# Fitting a nanobody to the helices and strands of a DUF5611 protein

This site on an archaeal DUF5611 domain-containing protein mixes oily side chains with charged groups and exposed backbone. A binder has to cover the oily parts while compensating the polar groups for the water it displaces. The structures and outcomes described here come from computation, so they are plausible estimates rather than measurements.

Target sequence: MRNYEVKRGHGKTLEKGGLRKRLAEVFDGVSDKGDWHVASYGALQQVTVRMVSKTEIELDSQLDTTASLEVATDTHKRFNKFLEIVTGFTAKQRNTRAKAKAKAEAKAAAAQENGD

Starting nanobody: EVQLVESGGGLVQAGGSLRLSCAASGFTRRIILMYWYRQAPGKEREWVAAINSNGQTNYADSVKGRFTISRDNSKNTVYLQMNSLKPEDTAVYYCNVLVATSGDELYDYWGQGTQVTVSS

Here is the predicted structure of the unmutated complex.
Amino acid sequence: MRNYEVKRGHGKTLEKGGLRKRLAEVFDGVSDKGDWHVASYGALQQVTVRMVSKTEIELDSQLDTTASLEVATDTHKRFNKFLEIVTGFTAKQRNTRAKAKAKAEAKAAAAQENGD
Amino acid sequence: EVQLVESGGGLVQAGGSLRLSCAASGFTRRIILMYWYRQAPGKEREWVAAINSNGQTNYADSVKGRFTISRDNSKNTVYLQMNSLKPEDTAVYYCNVLVATSGDELYDYWGQGTQVTVSS
């Protein structure tokens, strides 16, 4: 289970069924399980996603690690396409932003722990 | 924290060869897929080659027969052997890896890039 930041202002495209619509455009076999939307594609045996807020989605995935190179690489490309469409960030931007956030949180936690 | 560091770039004459390396550090997880991408000035980043955990490989048509991707799992390192280099191969080369955790989380890591310049 992993959370993904959604670009400020982009979350409007996901509201009122927008997230489910994006999932259906990119993946196969879309269904619902409570607040979660469920799909599959290629080596992704299951992708489960929900909107947490206008700036955050939560996603779980089950990857078949035995898939052929052709299937696995196509799946990876499709997964990144989905995340870019729904978050507004590329994979590189998501990685850079996640690293910066983790560093800032660690620094703030250290400062709070050492503050008198 | 996982870090990817590319090396082996530089200036080379057309027809020459270079070997790029991408060393992964801080890995306690299984790398599923490893890739090389490149980005020339003013152009979009393009895929060059891929290798999976089973050693299967694939290449972009523009590099097929000239470039070879390989991996050394004991060192968590991927290589790109580039032969018969052309000026069109001039770009920043990036490694990219897909990692799957035991908790079914997917992580996509990118290196900082290494410059390859092929002079005519």
């Amino acid at each position: 289970m992993r959370n993904y930041e959604v670009k400020r202002g982009h979350g409007k495209t996901l509201e009122k069924g927008g997230l489910r619509k994006r999932l259906a455009e990119v993946f196969d076999g879309v269904s619902d399980k409570g607040d979660w939307h469920v799909a599959s594609y290629g080596a992704l045996q299951q992708v489960t996603v929900r909107m947490v807020s206008k700036t955050e989605i939560e996603l779980d995935s089950q990857l078949d690690t035995t898939a052929s190179l052709e299937v696995a690489t196509d799946t990876h490309k499709r997964f990144n396409k989905f995340l870019e469409i729904v978050t507004g960030f590329t994979a590189k931007q998501r990685n850079t932003r996640a690293k910066a956030k983790a560093k800032a949180e660690a620094k703030a936690a250290a400062a709070q722990e050492n503050g008198d | 924290e996982v870090q990817l560091v590319e090396s082996g770039g530089g200036l080379v004459q057309a027809g020459g060869s270079l070997r790029l390396s991408c060393a992964a550090s801080g890995f306690t997880r299984r790398i599923i897929l490893m890739y090389w991408y490149r980005q020339a000035p003013g152009k979009e980043r393009e895929w060059v080659a891929a290798i999976n955990s089973n050693g299967q490989t694939n290449y972009a048509d523009s590099v097929k027969g000239r470039f070879t991707i390989s991996r050394d799992n004991s060192k968590n390192t991927v290589y790109l052997q580039m032969n018969s280099l052309k000026p069109e191969d001039t770009a920043v080369y990036y490694c990219n890896v897909l990692v799957a955790t035991s908790g079914d989380e997917l992580y996509d890591y990118w290196g900082q890039g290494t410059q390859v310049t092929v002079s005519s």

Numbering runs sequentially along each chain, without an antibody scheme. Of the nanobody's binding loops, CDR1 and CDR2 initially rest on the target's helical residues Leu69, Ala72, Thr73 and His76, while CDR3 also reaches its strand residues Arg2 and Ser61. Every swap is in the nanobody, and each mutant is compared with the working design, the best so far.

## Alanine 50 to proline

Proline at this CDR2 position leaves predicted binding about the same, so alanine stays. Both residues lie against target Leu69. The proline ring also reaches target Thr73, without evident benefit.

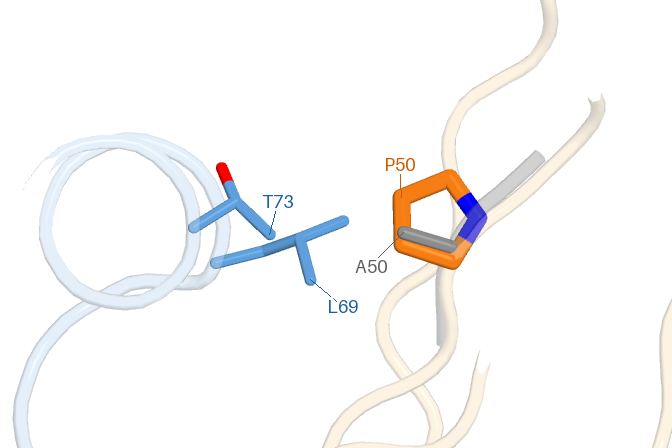
Alanine 50 to proline beside target Leu69 and Thr73, with the old side chain gray, the new one orange and target residues blue. These views use one predicted model apiece and draw its polar contacts as dashes; the text counts only contacts that most of the models share.

## Leucine 33 to threonine

With threonine here in CDR1, the modelled interface deteriorates. Leucine covers target Ala72 and Thr73, whereas the shorter, more polar threonine only grazes target Leu69. The nanobody shifts and loses the backbone hydrogen bond from its Leu106 to target Arg2, suggesting that leucine helps seat it.

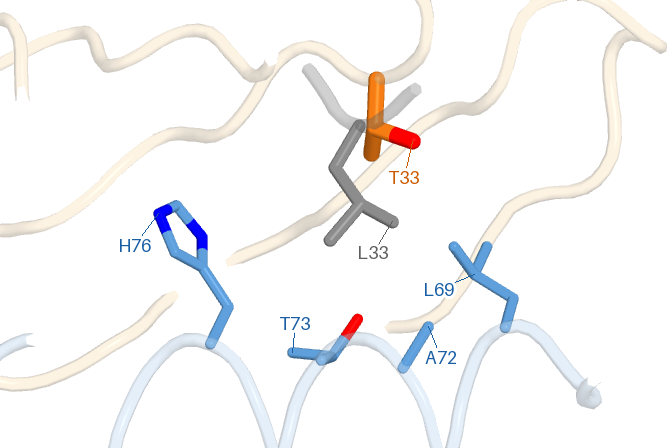
Leucine 33 to threonine, with target Leu69, Ala72, Thr73 and His76.

## Glycine 103 to arginine

This CDR3 swap is predicted to strengthen binding and enters the working design. Glycine hardly meets target Met1, but arginine forms a backbone-to-backbone hydrogen bond with it. Nanobody Arg30 also bonds to target Thr65, and nanobody Ile32 settles against target Leu63. Since the Met1 bond uses no side chain, arginine may help by restricting a flexible loop.

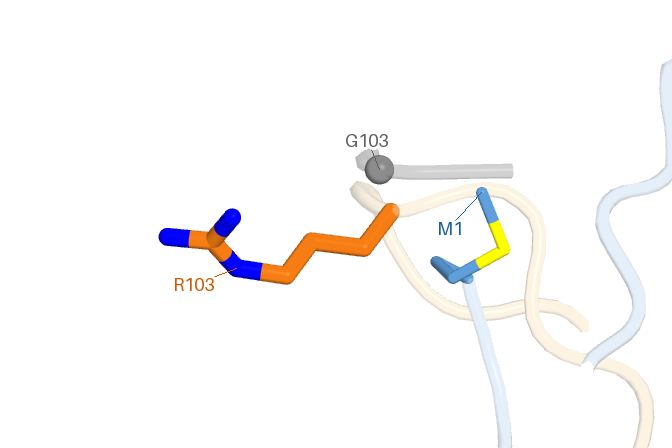
Glycine 103 to arginine beside target Met1.

## Asparagine 96 to proline, arginine 103 to tryptophan, aspartate 104 to arginine

Predicted binding is much weaker for this CDR3 mutant. Pro96 gains packing against target His76, and Arg104 makes a backbone bond to target Leu63 in place of aspartate's to Ser61. Trp103, however, loses the bond to target Met1, and the recent Arg30 and Ile32 contacts disappear. The loop probably fits differently, though no single swap can be blamed.

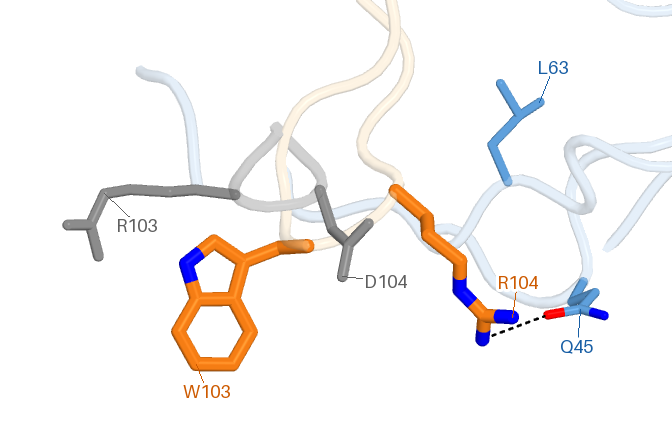
Aspartate 104 to arginine and arginine 103 to tryptophan near target Gln45 and Leu63, with the old binder overlaid on the new pose.

## Asparagine 58 to glycine, leucine 98 to phenylalanine, tyrosine 109 to serine

The modelled interface improves, and all three swaps carry forward. In CDR3, Phe98 keeps leucine's contact with target His76 and adds target Phe79, plausibly suiting these aromatic neighbors. Positions 58 (CDR2) and 109 (CDR3) remain marginal contacts. Meanwhile, nanobody Asn52, Ser53 and Asn54 gain hydrogen bonds to the target backbone at Ala67, Thr65 and Thr66, respectively. The credit belongs to the combination.

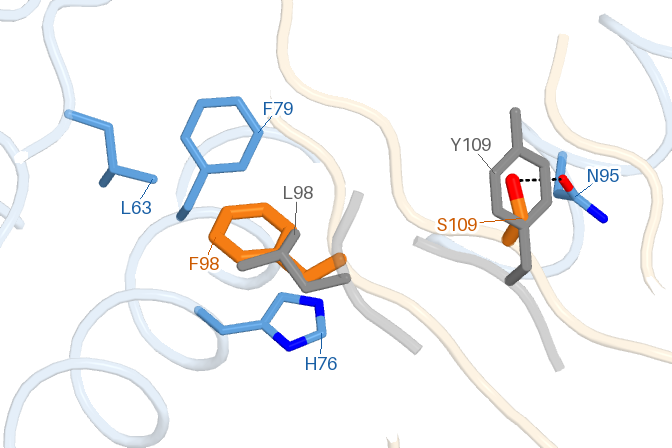
Leucine 98 to phenylalanine and tyrosine 109 to serine, with target Leu63, His76, Phe79 and Asn95.

## Tyrosine 35 to leucine, glycine 58 to methionine, phenylalanine 98 to arginine

Together these swaps are predicted to destabilize the complex severely. In CDR1, Leu35 still touches target His76 but lacks tyrosine's hydroxyl to bond with it. Arg98 leaves target His76 and Phe79 for Leu63, and the nanobody moves. Met58 adds packing on target Leu69 and Glu70, apparently too little to offset the dismantled aromatic cluster.

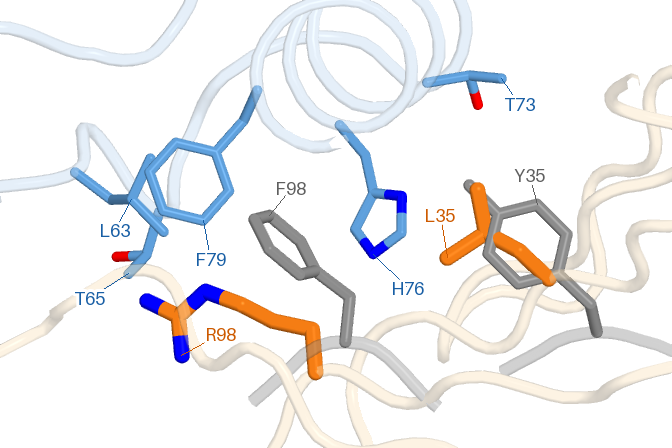
Phenylalanine 98 to arginine and tyrosine 35 to leucine, with target Leu63, Thr73, His76 and Phe79.

## Aspartate 104 to glutamate, tyrosine 107 to histidine, serine 109 to asparagine

These CDR3 swaps are expected to reduce affinity. His107 and Asn109 gain hydrogen bonds to target Arg2 and Asn95, respectively, but the longer Glu104 gives up aspartate's backbone bonding and packing with target Ser61. That strand pairing may be worth more than the new bonds.

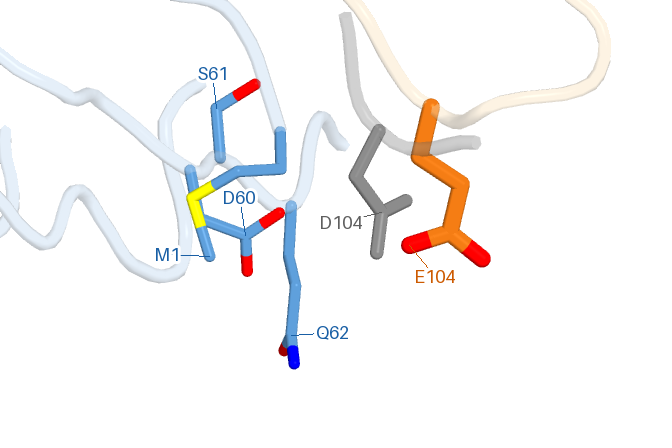
Aspartate 104 to glutamate, with target Met1, Asp60, Ser61 and Gln62.

## Glutamine 56 to serine

Shortening this CDR2 side chain is predicted to weaken binding. Glutamine hydrogen-bonds to the backbone of target Leu69, which serine scarcely reaches. Nanobody Asn52 and Asn54 also lose their bonds to the target backbone, so glutamine may hold its neighbors in position.

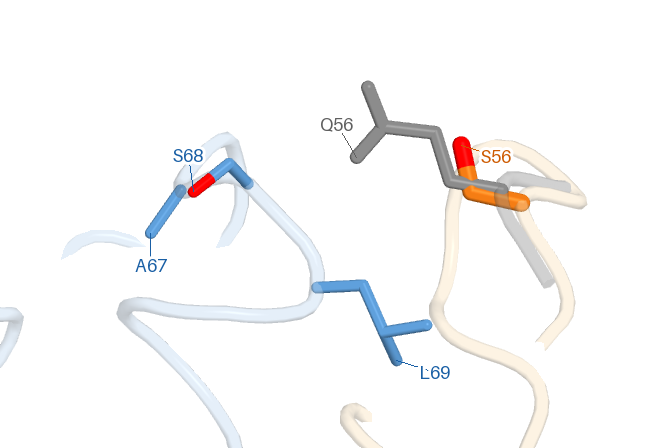
Glutamine 56 to serine beside target Ala67, Ser68 and Leu69.

## Leucine 33 to tyrosine, glycine 58 to arginine, arginine 103 to alanine

With a swap in each loop, the modelled interface deteriorates. Tyr33 leaves target Thr73 and His76 and bonds to the backbone of target Thr65 and Ala67. Arg58 forms a salt bridge with target Glu70, while Ala103 trades the bond to target Met1 for packing on Asp60 and Ser61. The nanobody shifts, and its Tyr35 loses the bond to target His76. Attractive new contacts apparently fail to repay the disturbance.

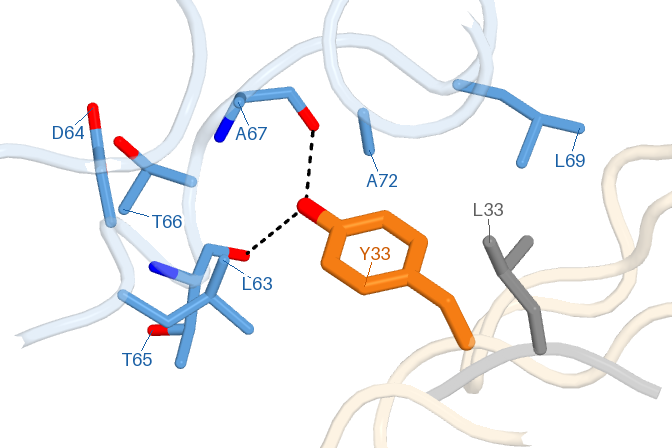
Leucine 33 to tyrosine, with target Leu63, Thr65, Ala67, Leu69 and Ala72.

## Glutamine 56 to serine, glutamate 105 to arginine, tyrosine 107 to histidine

This mutant's predicted binding is far weaker. Ser56 again loses the bond to target Leu69. In CDR3, both replacements give up packing on target Arg2, although His107 hydrogen-bonds to it, and nanobody Arg103 loses its bond to target Met1. Charge repulsion between Arg105 and target Arg2 could add to the cost already seen for Ser56.

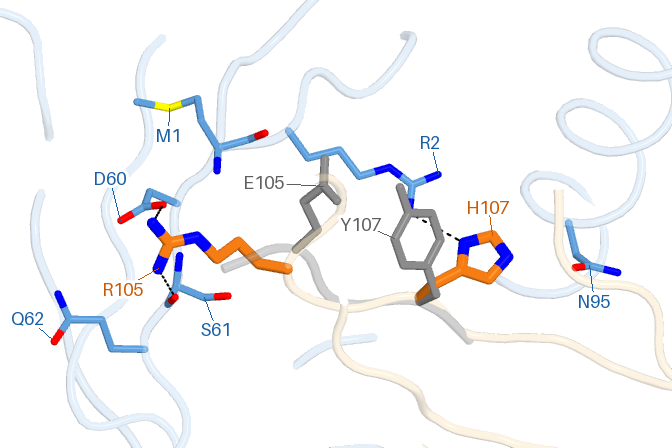
Glutamate 105 to arginine and tyrosine 107 to histidine, with target Met1, Arg2, Ser61 and Asn95.

## Alanine 100 to glutamate

Glutamate at this CDR3 position is expected to reduce affinity. Alanine only brushes target Leu63, and glutamate finds no lasting partner. The damage seems indirect: nanobody Arg103 loses its bond to target Met1, and nanobody Asp104 its packing on target Ser61.

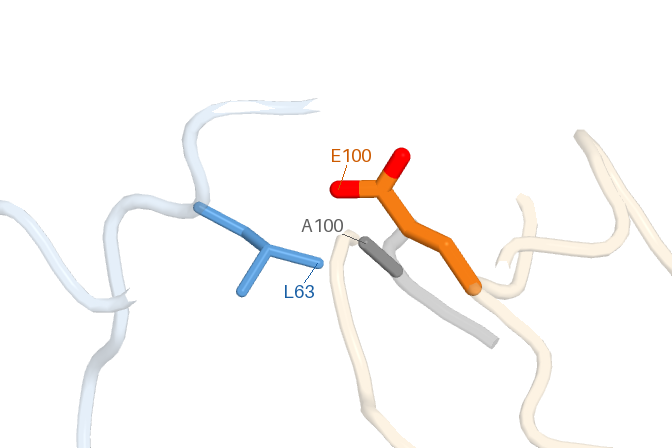
Alanine 100 to glutamate near target Leu63.

## Glutamine 56 to serine, aspartate 104 to asparagine, leucine 106 to tyrosine

The combination is predicted to destabilize the complex. In CDR3, Tyr106 preserves leucine's packing and bonds to the backbone of target Ser61 and Leu63, but loses the bond to target Tyr4. Asn104 only skims the target, and Ser56 lacks the bond to target Leu69. Because Ser56 is unfavorable alone, this mutant says little about its companions.

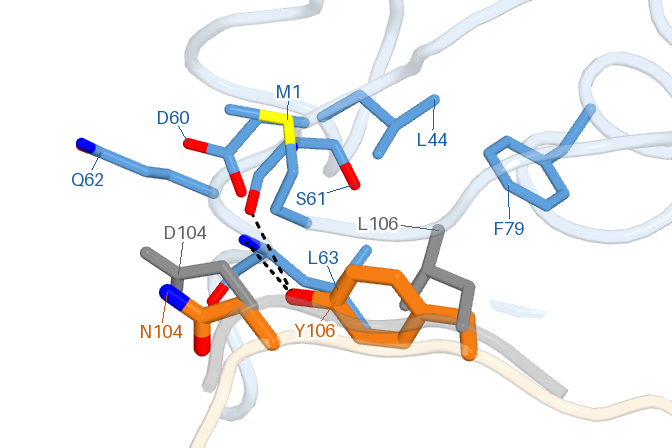
Leucine 106 to tyrosine and aspartate 104 to asparagine, with target Asp60, Ser61, Leu63 and Phe79.

## Aspartate 104 to asparagine

On its own, this swap is expected to enhance affinity, and the working design adopts it. Aspartate places a negative charge near target Asp60. Asparagine, similar in size but neutral, hydrogen-bonds to Asp60, keeps the backbone pairing with target Ser61 and packs from Asp60 through Gln62. It probably relieves repulsion while preserving the fit, a benefit hidden in the previous mutant.

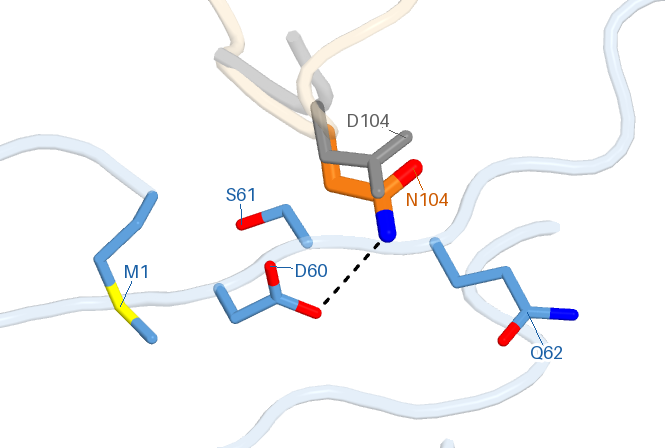
Aspartate 104 to asparagine, with target Met1, Asp60, Ser61 and Gln62.

## Threonine 57 to aspartate

The modelled interface is essentially unchanged by this CDR2 swap, and threonine stays. Either residue makes only glancing contact with target Leu69, so the added charge seems to have little to act on.

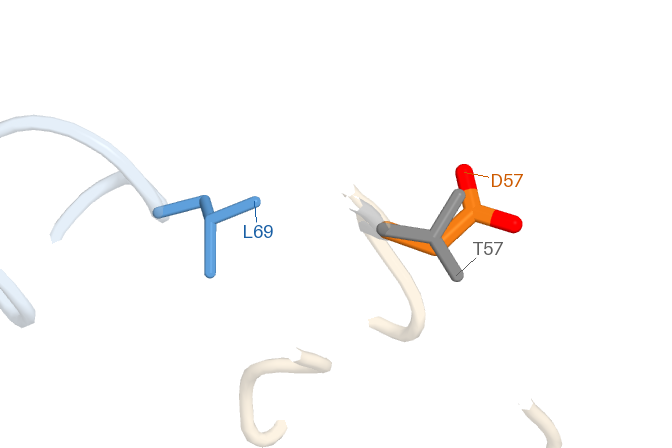
Threonine 57 to aspartate near target Leu69.

## Leucine 33 to phenylalanine

Phenylalanine in CDR1 is predicted to weaken binding greatly. The ring keeps contact with target Ala72 but exchanges Thr73 and His76 for Leu69. The nanobody shifts, breaking the bonds from its Tyr35 to target His76 and its Asn52 to target Ala67. Taken with the threonine and tyrosine mutants, this suggests that leucine's size and shape matter beyond its oiliness.

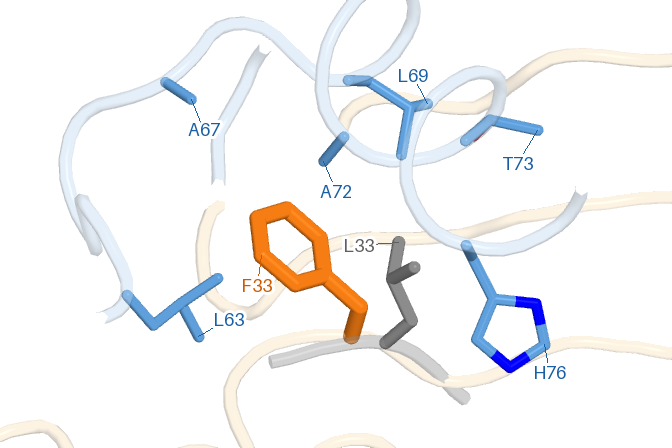
Leucine 33 to phenylalanine, with target Ala67, Leu69, Ala72, Thr73 and His76.

## Serine 109 to glutamine

Predicted binding holds about steady with glutamine in CDR3, so serine remains. Despite its extra length, glutamine also makes only faint contact with target Asn95.

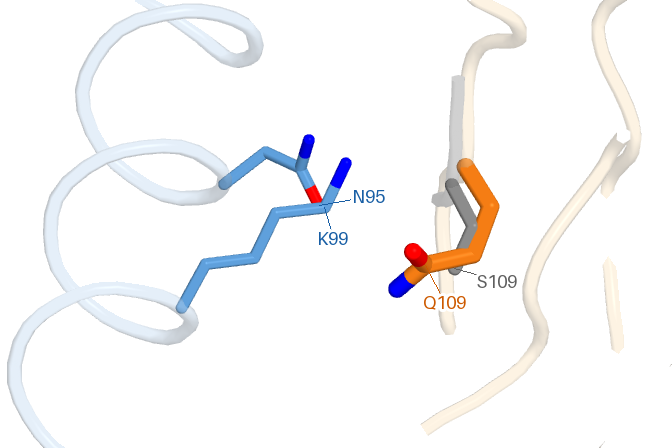
Serine 109 to glutamine near target Asn95 and Lys99.

## The resulting design

The best design carries asparagine 58 to glycine, leucine 98 to phenylalanine, glycine 103 to arginine, aspartate 104 to asparagine and tyrosine 109 to serine. Its predicted binding is far stronger than the starting nanobody's, and its interface is modelled with confidence.

Final sequence: EVQLVESGGGLVQAGGSLRLSCAASGFTRRIILMYWYRQAPGKEREWVAAINSNGQTGYADSVKGRFTISRDNSKNTVYLQMNSLKPEDTAVYYCNVFVATSRNELYDSWGQGTQVTVSS

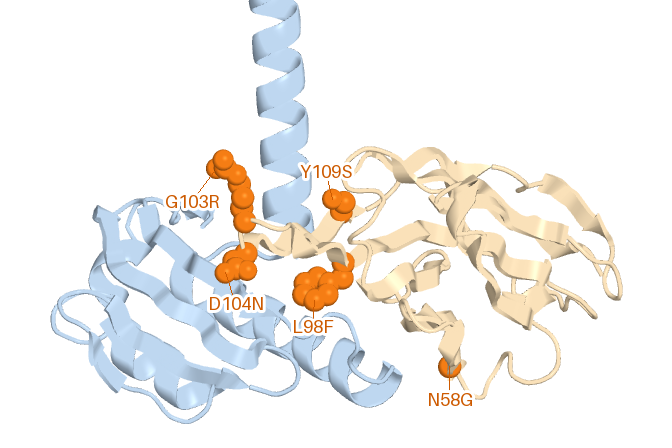
The final complex, with the target pale blue, the nanobody pale orange and side chains that differ from the start as orange spheres.

## What this target wants from a binder

On the helical surface around target His76, the predictions favor a medium-sized aliphatic Leu33 and aromatic Tyr35 and Phe98, with Tyr35 and Asp108 supplying hydrogen bonds. Along the target backbone from Thr65 to Leu69, they favor polar CDR2 side chains: Asn52, Ser53, Asn54 and the longer Gln56.

At the target's strands, they favor a CDR3 that bonds through its backbone at Arg103, Asn104 and Leu106. This places a short, neutral amide beside target Asp60, leucine against target Leu63 and Phe79, and nanobody Glu105 and Tyr107 against target Arg2.

The swaps tried alone at nanobody positions 50, 57 and 109 make little difference. The predictions disfavor resizing Leu33, shortening Gln56, placing glutamate at 100, and combinations that gain new contacts at the expense of established backbone bonds or the packing around target His76.